Reshaping a nanobody against a Cu(+) exporting ATPase

An aspartate sits between a methionine and a glycine in a loop just beyond a helix, putting a negative charge beside a greasy side chain and a bare stretch of backbone. It belongs to the target, a Cu(+) exporting ATPase, of which this sequence may be a single domain.

Target: MTKIIMKLDTLTCPSCMTKIEGALNKMDGVKGVKVLFNASKIKAEVEPEIKGEALKQTVENLGYTVKDLKTKVSES

Starting nanobody: ELQLVESGGGLVQAGGSLTVSCAASGFTIRYYSMGWSRQAPGKERELVAGINKGGTIEYADTVKGRFTISRDNAKNTLYLQMNSLKPEDTAMYYCARGSYNPGGGYGYYNYWGQGTQVTVSG

Predicted complex (target, then binder):
Amino acid sequence: MTKIIMKLDTLTCPSCMTKIEGALNKMDGVKGVKVLFNASKIKAEVEPEIKGEALKQTVENLGYTVKDLKTKVSES
Amino acid sequence: ELQLVESGGGLVQAGGSLTVSCAASGFTIRYYSMGWSRQAPGKERELVAGINKGGTIEYADTVKGRFTISRDNAKNTLYLQMNSLKPEDTAMYYCARGSYNPGGGYGYYNYWGQGTQVTVSG
């Protein structure tokens, strides 16, 4: 299982969550997305071939700054 | 490694039916946009049927009502049922997978199998 965790600048609008979740959920290979508004974090579960940089690029193309990106791989 | 292996093509008479299959390995088709394209001699490859992650299906106008795309997630296999076949349906049929794209969008396939030939004689 591969998880991508991105830390953003502080989110100030609720519609930002829907915009980010919508865009990421449309990406092929993305299994699930959760935007944690109060933590300004995005958690995504992806297929193993998916690189976190692709998700980061998508978020940045929407106009949001990604401050940190982590990839966690677990075997289960 | 990623593989798309098409099968089920062959020679069929006009008005006949044929089902082509695409066995996928190395990824889970449930999480990708999948489709069928075809290329006849001397023509550009065209998308004939697609199904996105959410199950929304699109068909080219030239095949609408005659072709049915489906997938079996348990078998990781994509299907195209072709009915009422016409000679102009003669082509190499390719299974296609969408890839993630920073901008998103339908219809951007960048991985294909080797294809299976469908020949419709009149």
């Amino acid at each position: 299982m591969t998880k991508i965790i991105m830390k953003l600048d502080t989110l100030t609008c609720p519609s930002c969550m829907t915009k980010i979740e919508g865009a990421l959920n449309k990406m092929d290979g993305v299994k699930g997305v959760k935007v944690l508004f109060n933590a300004s974090k995005i958690k995504a579960e992806v297929e193993p071939e998916i690189k976190g940089e692709a998700l980061k690029q998508t978020v940045e193309n929407l106009g949001y700054t990604v401050k940190d990106l982590k990839t966690k791989v677990s075997e289960s | 490694e990623l593989q798309l292996v098409e099968s089920g093509g062959g020679l069929v008479q006009a008005g006949g039916s044929l089902t082509v299959s695409c066995a996928a390995s190395g990824f889970t088709i449930r999480y990708y946009s999948m489709g069928w394209s075809r290329q006849a001699p001397g023509k550009e490859r065209e998308l004939v049927a697609g199904i996105n992650k959410g199950g929304t299906i699109e068909y080219a106008d030239t095949v609408k009502g005659r072709f049915t795309i489906s997938r079996d997630n348990a078998k990781n296999t994509l299907y195209l049922q072709m009915n009422s076949l016409k000679p102009e349906d003669t082509a190499m049929y390719y299974c296609a997978r969408g890839s993630y794209n920073p901008g998103g969008g339908y219809g951007y396939y960048n991985y294909w199998g080797q294809g299976t030939q469908v020949t419709v004689s009149g």

Numbering runs sequentially along each chain, with no antibody scheme. All structures and effects were computed by modelling the complex, and none was measured. The starting nanobody had no reliable predicted placement on the target.

Step 1 made Lys53→Tyr/Gly98→Gln in the binder's CDR2 and CDR3, where no contacts could yet be assigned. Predicted affinity fell. The variant also lacked a dependable pose, so the structure offered no explanation.

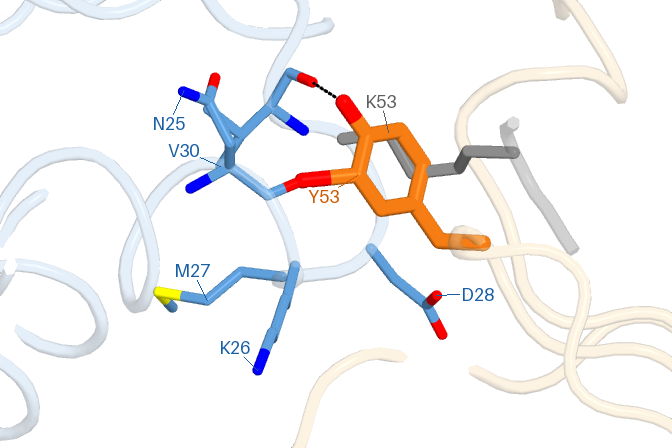
Binder Lys53→Tyr, with the old side chain gray, the new one orange, and target Asn25 to Asp28 and Val30 blue. Each close-up shows one of several predicted models, with close polar atoms joined by dashes; only those that persist from model to model count as bonds in the text.

Step 2 went back to the start for Gly98→Leu/Tyr100→Glu/Pro102→Gln, all CDR3 positions without known partners. The calculation disfavored the combination. Placement stayed uncertain, and no single substitution could be blamed.

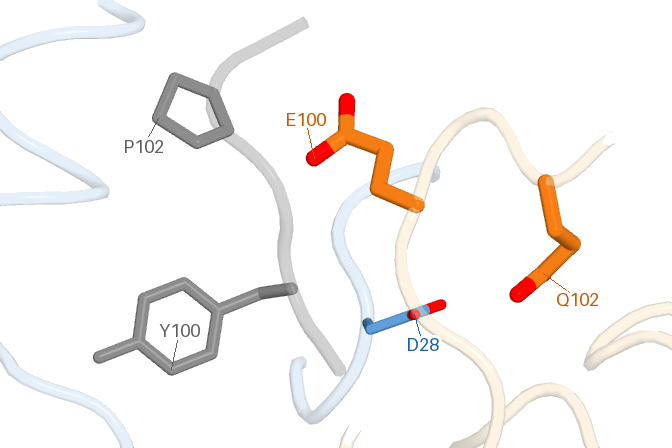
Binder Tyr100→Glu/Pro102→Gln near target Asp28, with the old binder laid onto the new pose.

Step 3 tried Tyr32→Glu/Arg97→Tyr in CDR1 and CDR3, again with no prior contacts to go on. This variant was predicted to bind more weakly. It found no settled position either, and the start remained the running best.

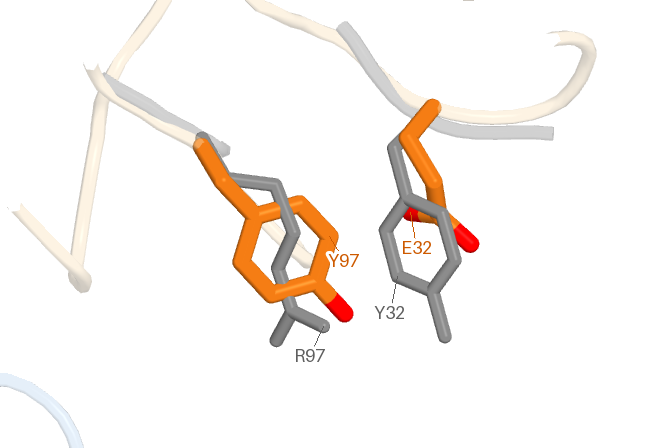
Binder Tyr32→Glu/Arg97→Tyr, with the old binder laid onto the new pose and no target residue in range.

Step 4 changed only the unplaced CDR3 tyrosine, Tyr100→Leu. Predicted affinity stayed about level, and the substitution was not kept. A credible pose did appear, with the leucine against target Met27 and Ile50, suggesting a hydrophobic patch within reach of CDR3.

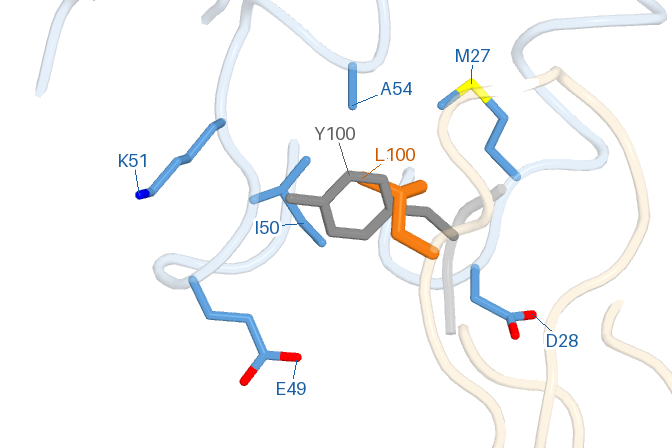
Binder Tyr100→Leu with target residues including Met27, Asp28 and Ile50.

Step 5 replaced the same tyrosine along with a nearby glycine, Tyr100→Pro/Gly103→Asp. The modelled interaction got stronger, making this the running best. Pro100 rested on target Asp28 and Ile50, while Asp103 only grazed target Asn61. Proline may have stiffened CDR3 while offering a compact nonpolar surface, although the two substitutions were not separated.

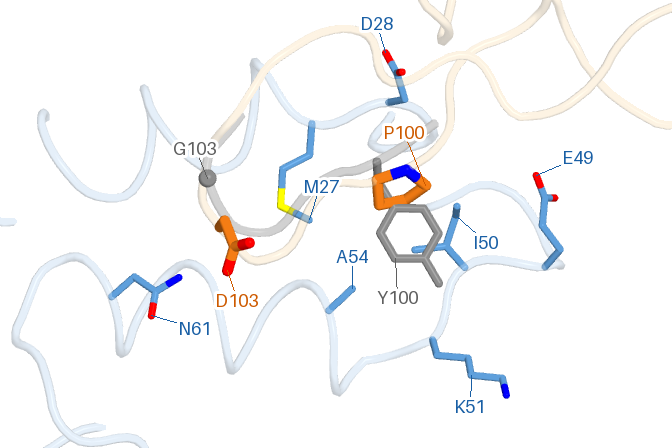
Binder Tyr100→Pro/Gly103→Asp with target residues including Asp28, Ile50 and Asn61.

Step 6 was Tyr32→Asn in CDR1. The tyrosine had lain across target Asp28, Gly29 and Glu47 and hydrogen-bonded to Glu49. The result was a large predicted loss. No trustworthy pose remained, probably because asparagine was too short to cover that surface and reach the glutamate.

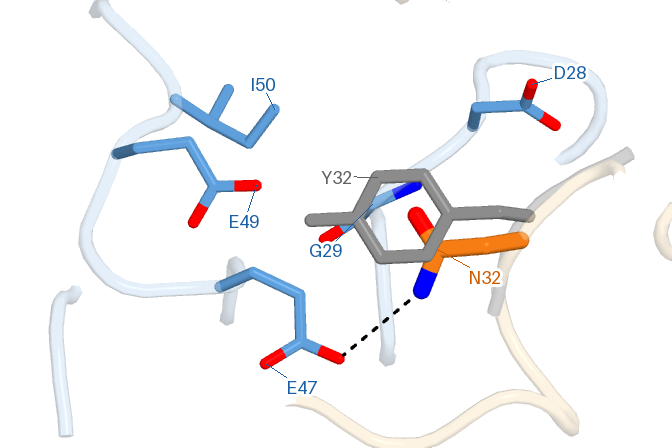
Binder Tyr32→Asn with target Asp28, Gly29, Glu47, Glu49 and Ile50.

Step 7 combined Tyr31→Phe/Ser99→Ile. In CDR1, Tyr31 had touched target Lys31 and Glu47 and shared a backbone-to-backbone hydrogen bond with Gly29. In CDR3, Ser99 had made a backbone hydrogen bond to target Asp28. Predicted affinity fell sharply, and the placement became unreliable. The missing tyrosine hydroxyl might have mattered, or the beta-branched isoleucine might have distorted its loop.

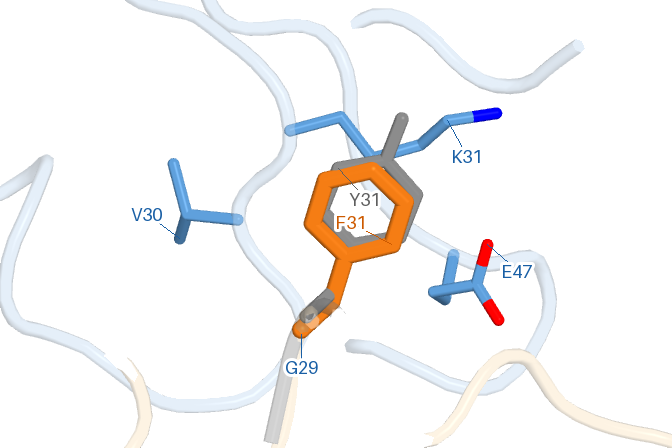
Binder Tyr31→Phe with target Gly29, Val30, Lys31 and Glu47.

Step 8 spanned the three CDRs with Phe27→Asn/Lys53→Leu/Pro100→Arg. Phe27 had brushed target Glu47, Lys53 had hydrogen-bonded to the target backbone at Asn25, Met27 and Val30, and Pro100 had met target Asp28 and Ile50. The calculation strongly disfavored this variant and could no longer place it with confidence. Lysine's ammonium group suits the carbonyls exposed where a helix ends, and a leucine side chain cannot bond to them. That was a plausible cause, though the other substitutions could have contributed.

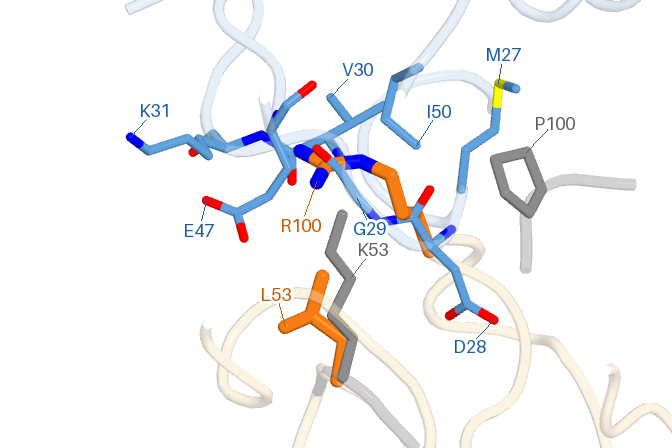
Binder Lys53→Leu/Pro100→Arg laid onto the earlier pose, with target residues including Met27, Asp28, Val30 and Ile50.

Step 9 made Gly98→Glu/Pro100→Tyr/Gly107→Ala in CDR3. Both glycines had lightly touched target Asp28, which the proline contacted along with Ile50. The modelled interaction got much weaker, and the defined pose was lost. Added bulk, a new negative charge near the aspartate and the loss of proline's rigidity were all possible reasons.

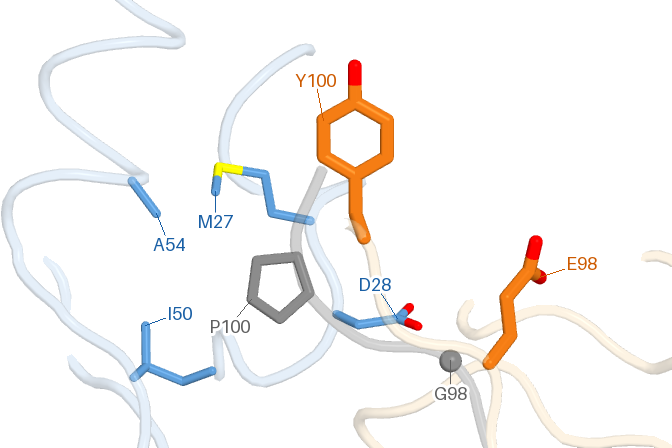
Binder Gly98→Glu/Pro100→Tyr with target Met27, Asp28, Ile50 and Ala54.

Step 10, still on the step 5 design, tried Tyr32→His at the ring that covered target Asp28, Gly29 and Glu47 and bonded to Glu49. Predicted affinity dropped. Histidine packed against and hydrogen-bonded to target Glu47 but gave up the other contacts, suggesting that the smaller ring could not bridge both target loops.

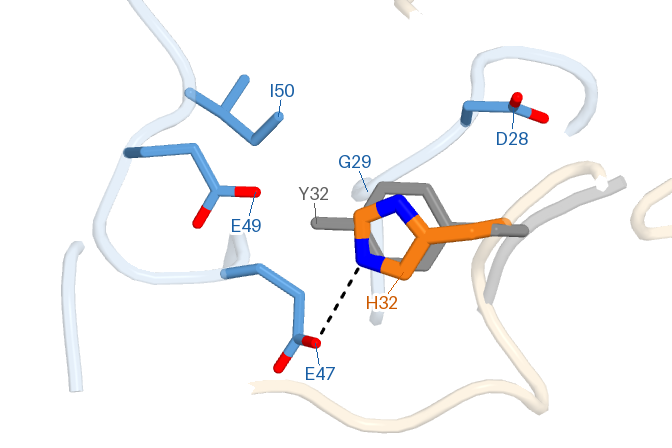
Binder Tyr32→His with target Asp28, Gly29, Glu47, Glu49 and Ile50.

Step 11 was Ile29→Phe, at a CDR1 position with no consistent target contact. It brought a predicted gain and became the running best. The phenylalanine had no steady partner on the target either, but binder Lys53 now lay against target Lys26, while binder Tyr31 lost its packing with target Glu47. The effect was probably indirect, perhaps through the way CDR1 sat on the nanobody core.

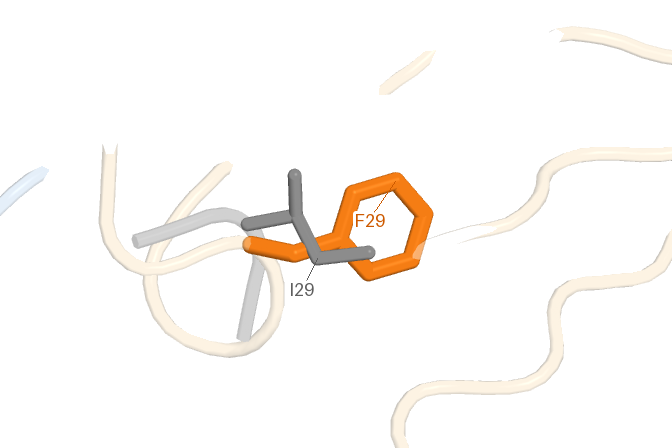
Binder Ile29→Phe, with no target residue close enough to draw.

Step 12 tested Lys53→Tyr alone, replacing the side chain that bonded to the target backbone at Asn25, Met27 and Val30 and leaned on Lys26. The variant was predicted to bind far more weakly and had no convincing pose. This isolated the importance of position 53, where a rigid, neutral ring presumably could not imitate an ammonium group donating bonds in several directions.

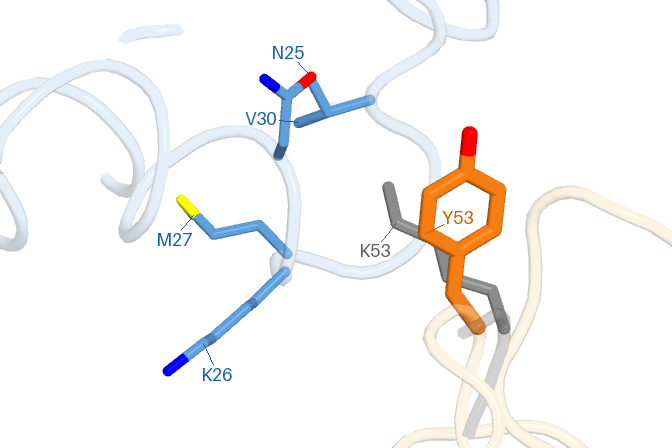
Binder Lys53→Tyr laid onto the earlier pose, with target Asn25, Lys26, Met27 and Val30.

Step 13 made Ser99→Phe, at the residue with a backbone hydrogen bond to target Asp28. The modelled interaction was essentially unchanged, so serine stayed. Phenylalanine preserved that bond and added packing against target Glu49 and Ile50. The contacts did not explain why the extra surface earned nothing.

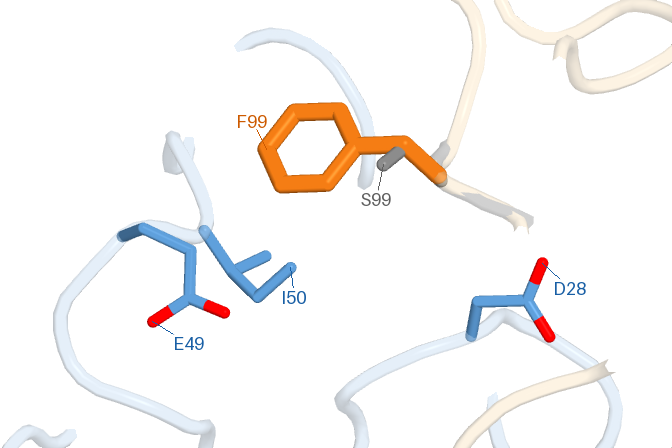
Binder Ser99→Phe with target Asp28, Glu49 and Ile50.

Step 14 repeated Tyr32→His, now with Phe29 in the binder. The tyrosine had kept its contacts with target Asp28, Gly29, Glu47 and Glu49. Predicted affinity fell steeply. This time histidine held on to target Asp28 and Gly29 and lost both glutamates. In each background it reached only part of the tyrosine's footprint, and the missing bond to target Glu49 was a likely common cost.

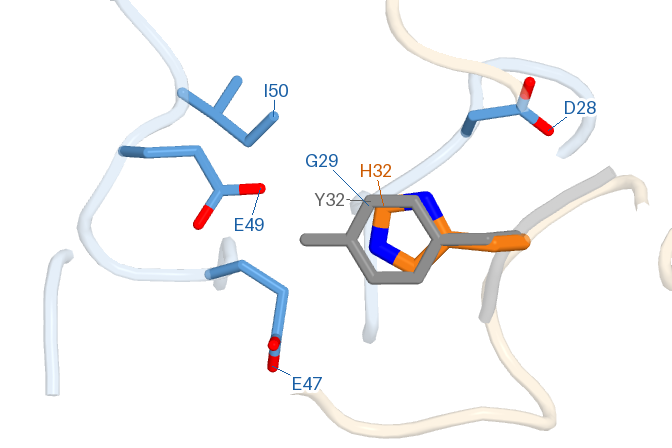
Binder Tyr32→His shown beside target Asp28, Gly29, Glu47, Glu49 and Ile50.

Step 15 combined Tyr32→Asn/Lys53→Leu/Pro102→Val. The tyrosine had bridged the target loops, the lysine had bonded to the backbone at the helix end, and Pro102 had skimmed target Gln57. A large predicted loss followed, with no reliable placement. Tyr32→Asn had been enough to do this in step 6, so little could be inferred about the valine.

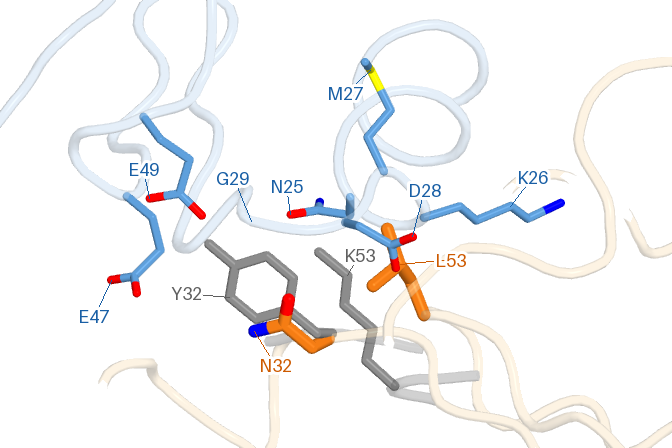
Binder Tyr32→Asn/Lys53→Leu laid onto the earlier pose, with target Asn25 to Gly29, Glu47 and Glu49.

Step 16 applied Gly54→Phe/Arg97→Lys/Ser99→Phe to the step 11 design. Gly54 in CDR2 had no lasting target contact, Arg97 had formed a salt bridge with target Glu49, and Ser99 had its backbone bond to target Asp28. Predicted affinity rose, and all three were carried forward. Phe54 settled against target Asn25 and Lys26, Lys97 kept the salt bridge, and Phe99 kept the backbone bond while covering target Glu49 and Ile50. Binder Tyr32 also gained packing with target Glu49. Since Ser99→Phe alone had been neutral, the gain probably involved Phe54, Lys97 or cooperation among the three.

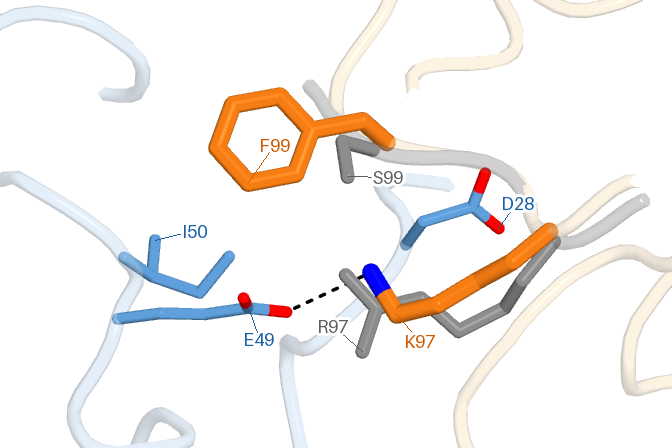
Binder Arg97→Lys/Ser99→Phe with target Asp28, Glu49 and Ile50.

Step 17 made Phe99→Leu/Pro100→Ala/Asp103→Gly in CDR3. Besides its backbone bond, Phe99 had covered target Glu49 and Ile50. Pro100 had by then been touching target Met27, Asp28 and Ile50, and Asp103 had just reached target Asn61. The calculation disfavored the variant. Leu99 retained only the backbone bond to target Asp28, Ala100 kept target Met27 and Ile50 but lost Asp28, and Gly103 made a glancing contact with target Thr58. Thinner packing and a looser loop were both plausible causes.

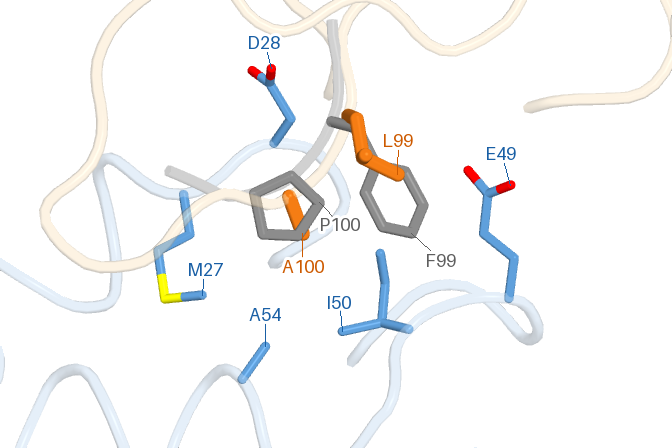
Binder Phe99→Leu/Pro100→Ala with target Met27, Asp28, Glu49, Ile50 and Ala54.

The overall best was the step 16 design, carrying Ile29→Phe/Gly54→Phe/Arg97→Lys/Ser99→Phe/Tyr100→Pro/Gly103→Asp. It had a confidently modelled interface and was predicted to bind far more tightly than the start.

Final nanobody: ELQLVESGGGLVQAGGSLTVSCAASGFTFRYYSMGWSRQAPGKERELVAGINKFGTIEYADTVKGRFTISRDNAKNTLYLQMNSLKPEDTAMYYCAKGFPNPDGGYGYYNYWGQGTQVTVSG

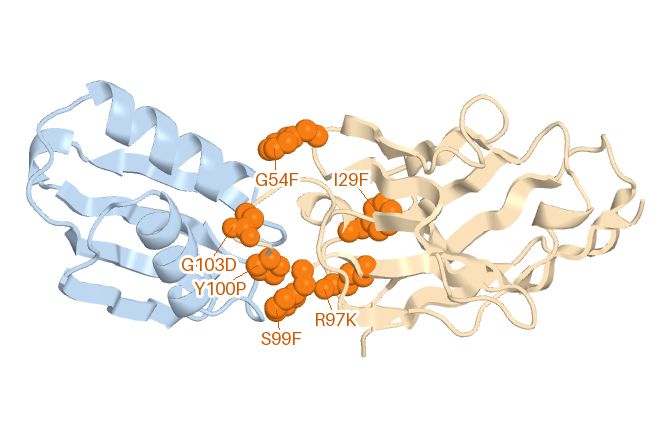
The final complex, with the target pale blue, the binder pale orange and side chains that differ from the start as orange spheres.

The predictions favored a binder that gripped both the target loop around Asp28 and the neighboring stretch from Glu47 to Ile50. The clearest requirements were binder Tyr32, a large ring with a hydroxyl able to reach target Glu49, and binder Lys53, a flexible, charged donor for the backbone at the helix end. CDR1 supported them with hydrogen bonds from Thr28 to target Glu47, Tyr31 to target Gly29 and Ser33 to target Asp28, though none of these was tested alone.

Around that core, the calculation favored phenylalanine at binder position 29, apparently for an indirect effect. With evidence only from combined substitutions, it also favored a design with proline at 100 against target Met27 and Ile50, aromatic rings at 54 and 99, and a positive charge retained at 97 opposite target Glu49. It disfavored shortening binder Tyr32 or replacing Lys53 with leucine or tyrosine, along with combinations that enlarged Gly98, paired Phe31 with Ile99, or trimmed the CDR3 side chains over target Ile50.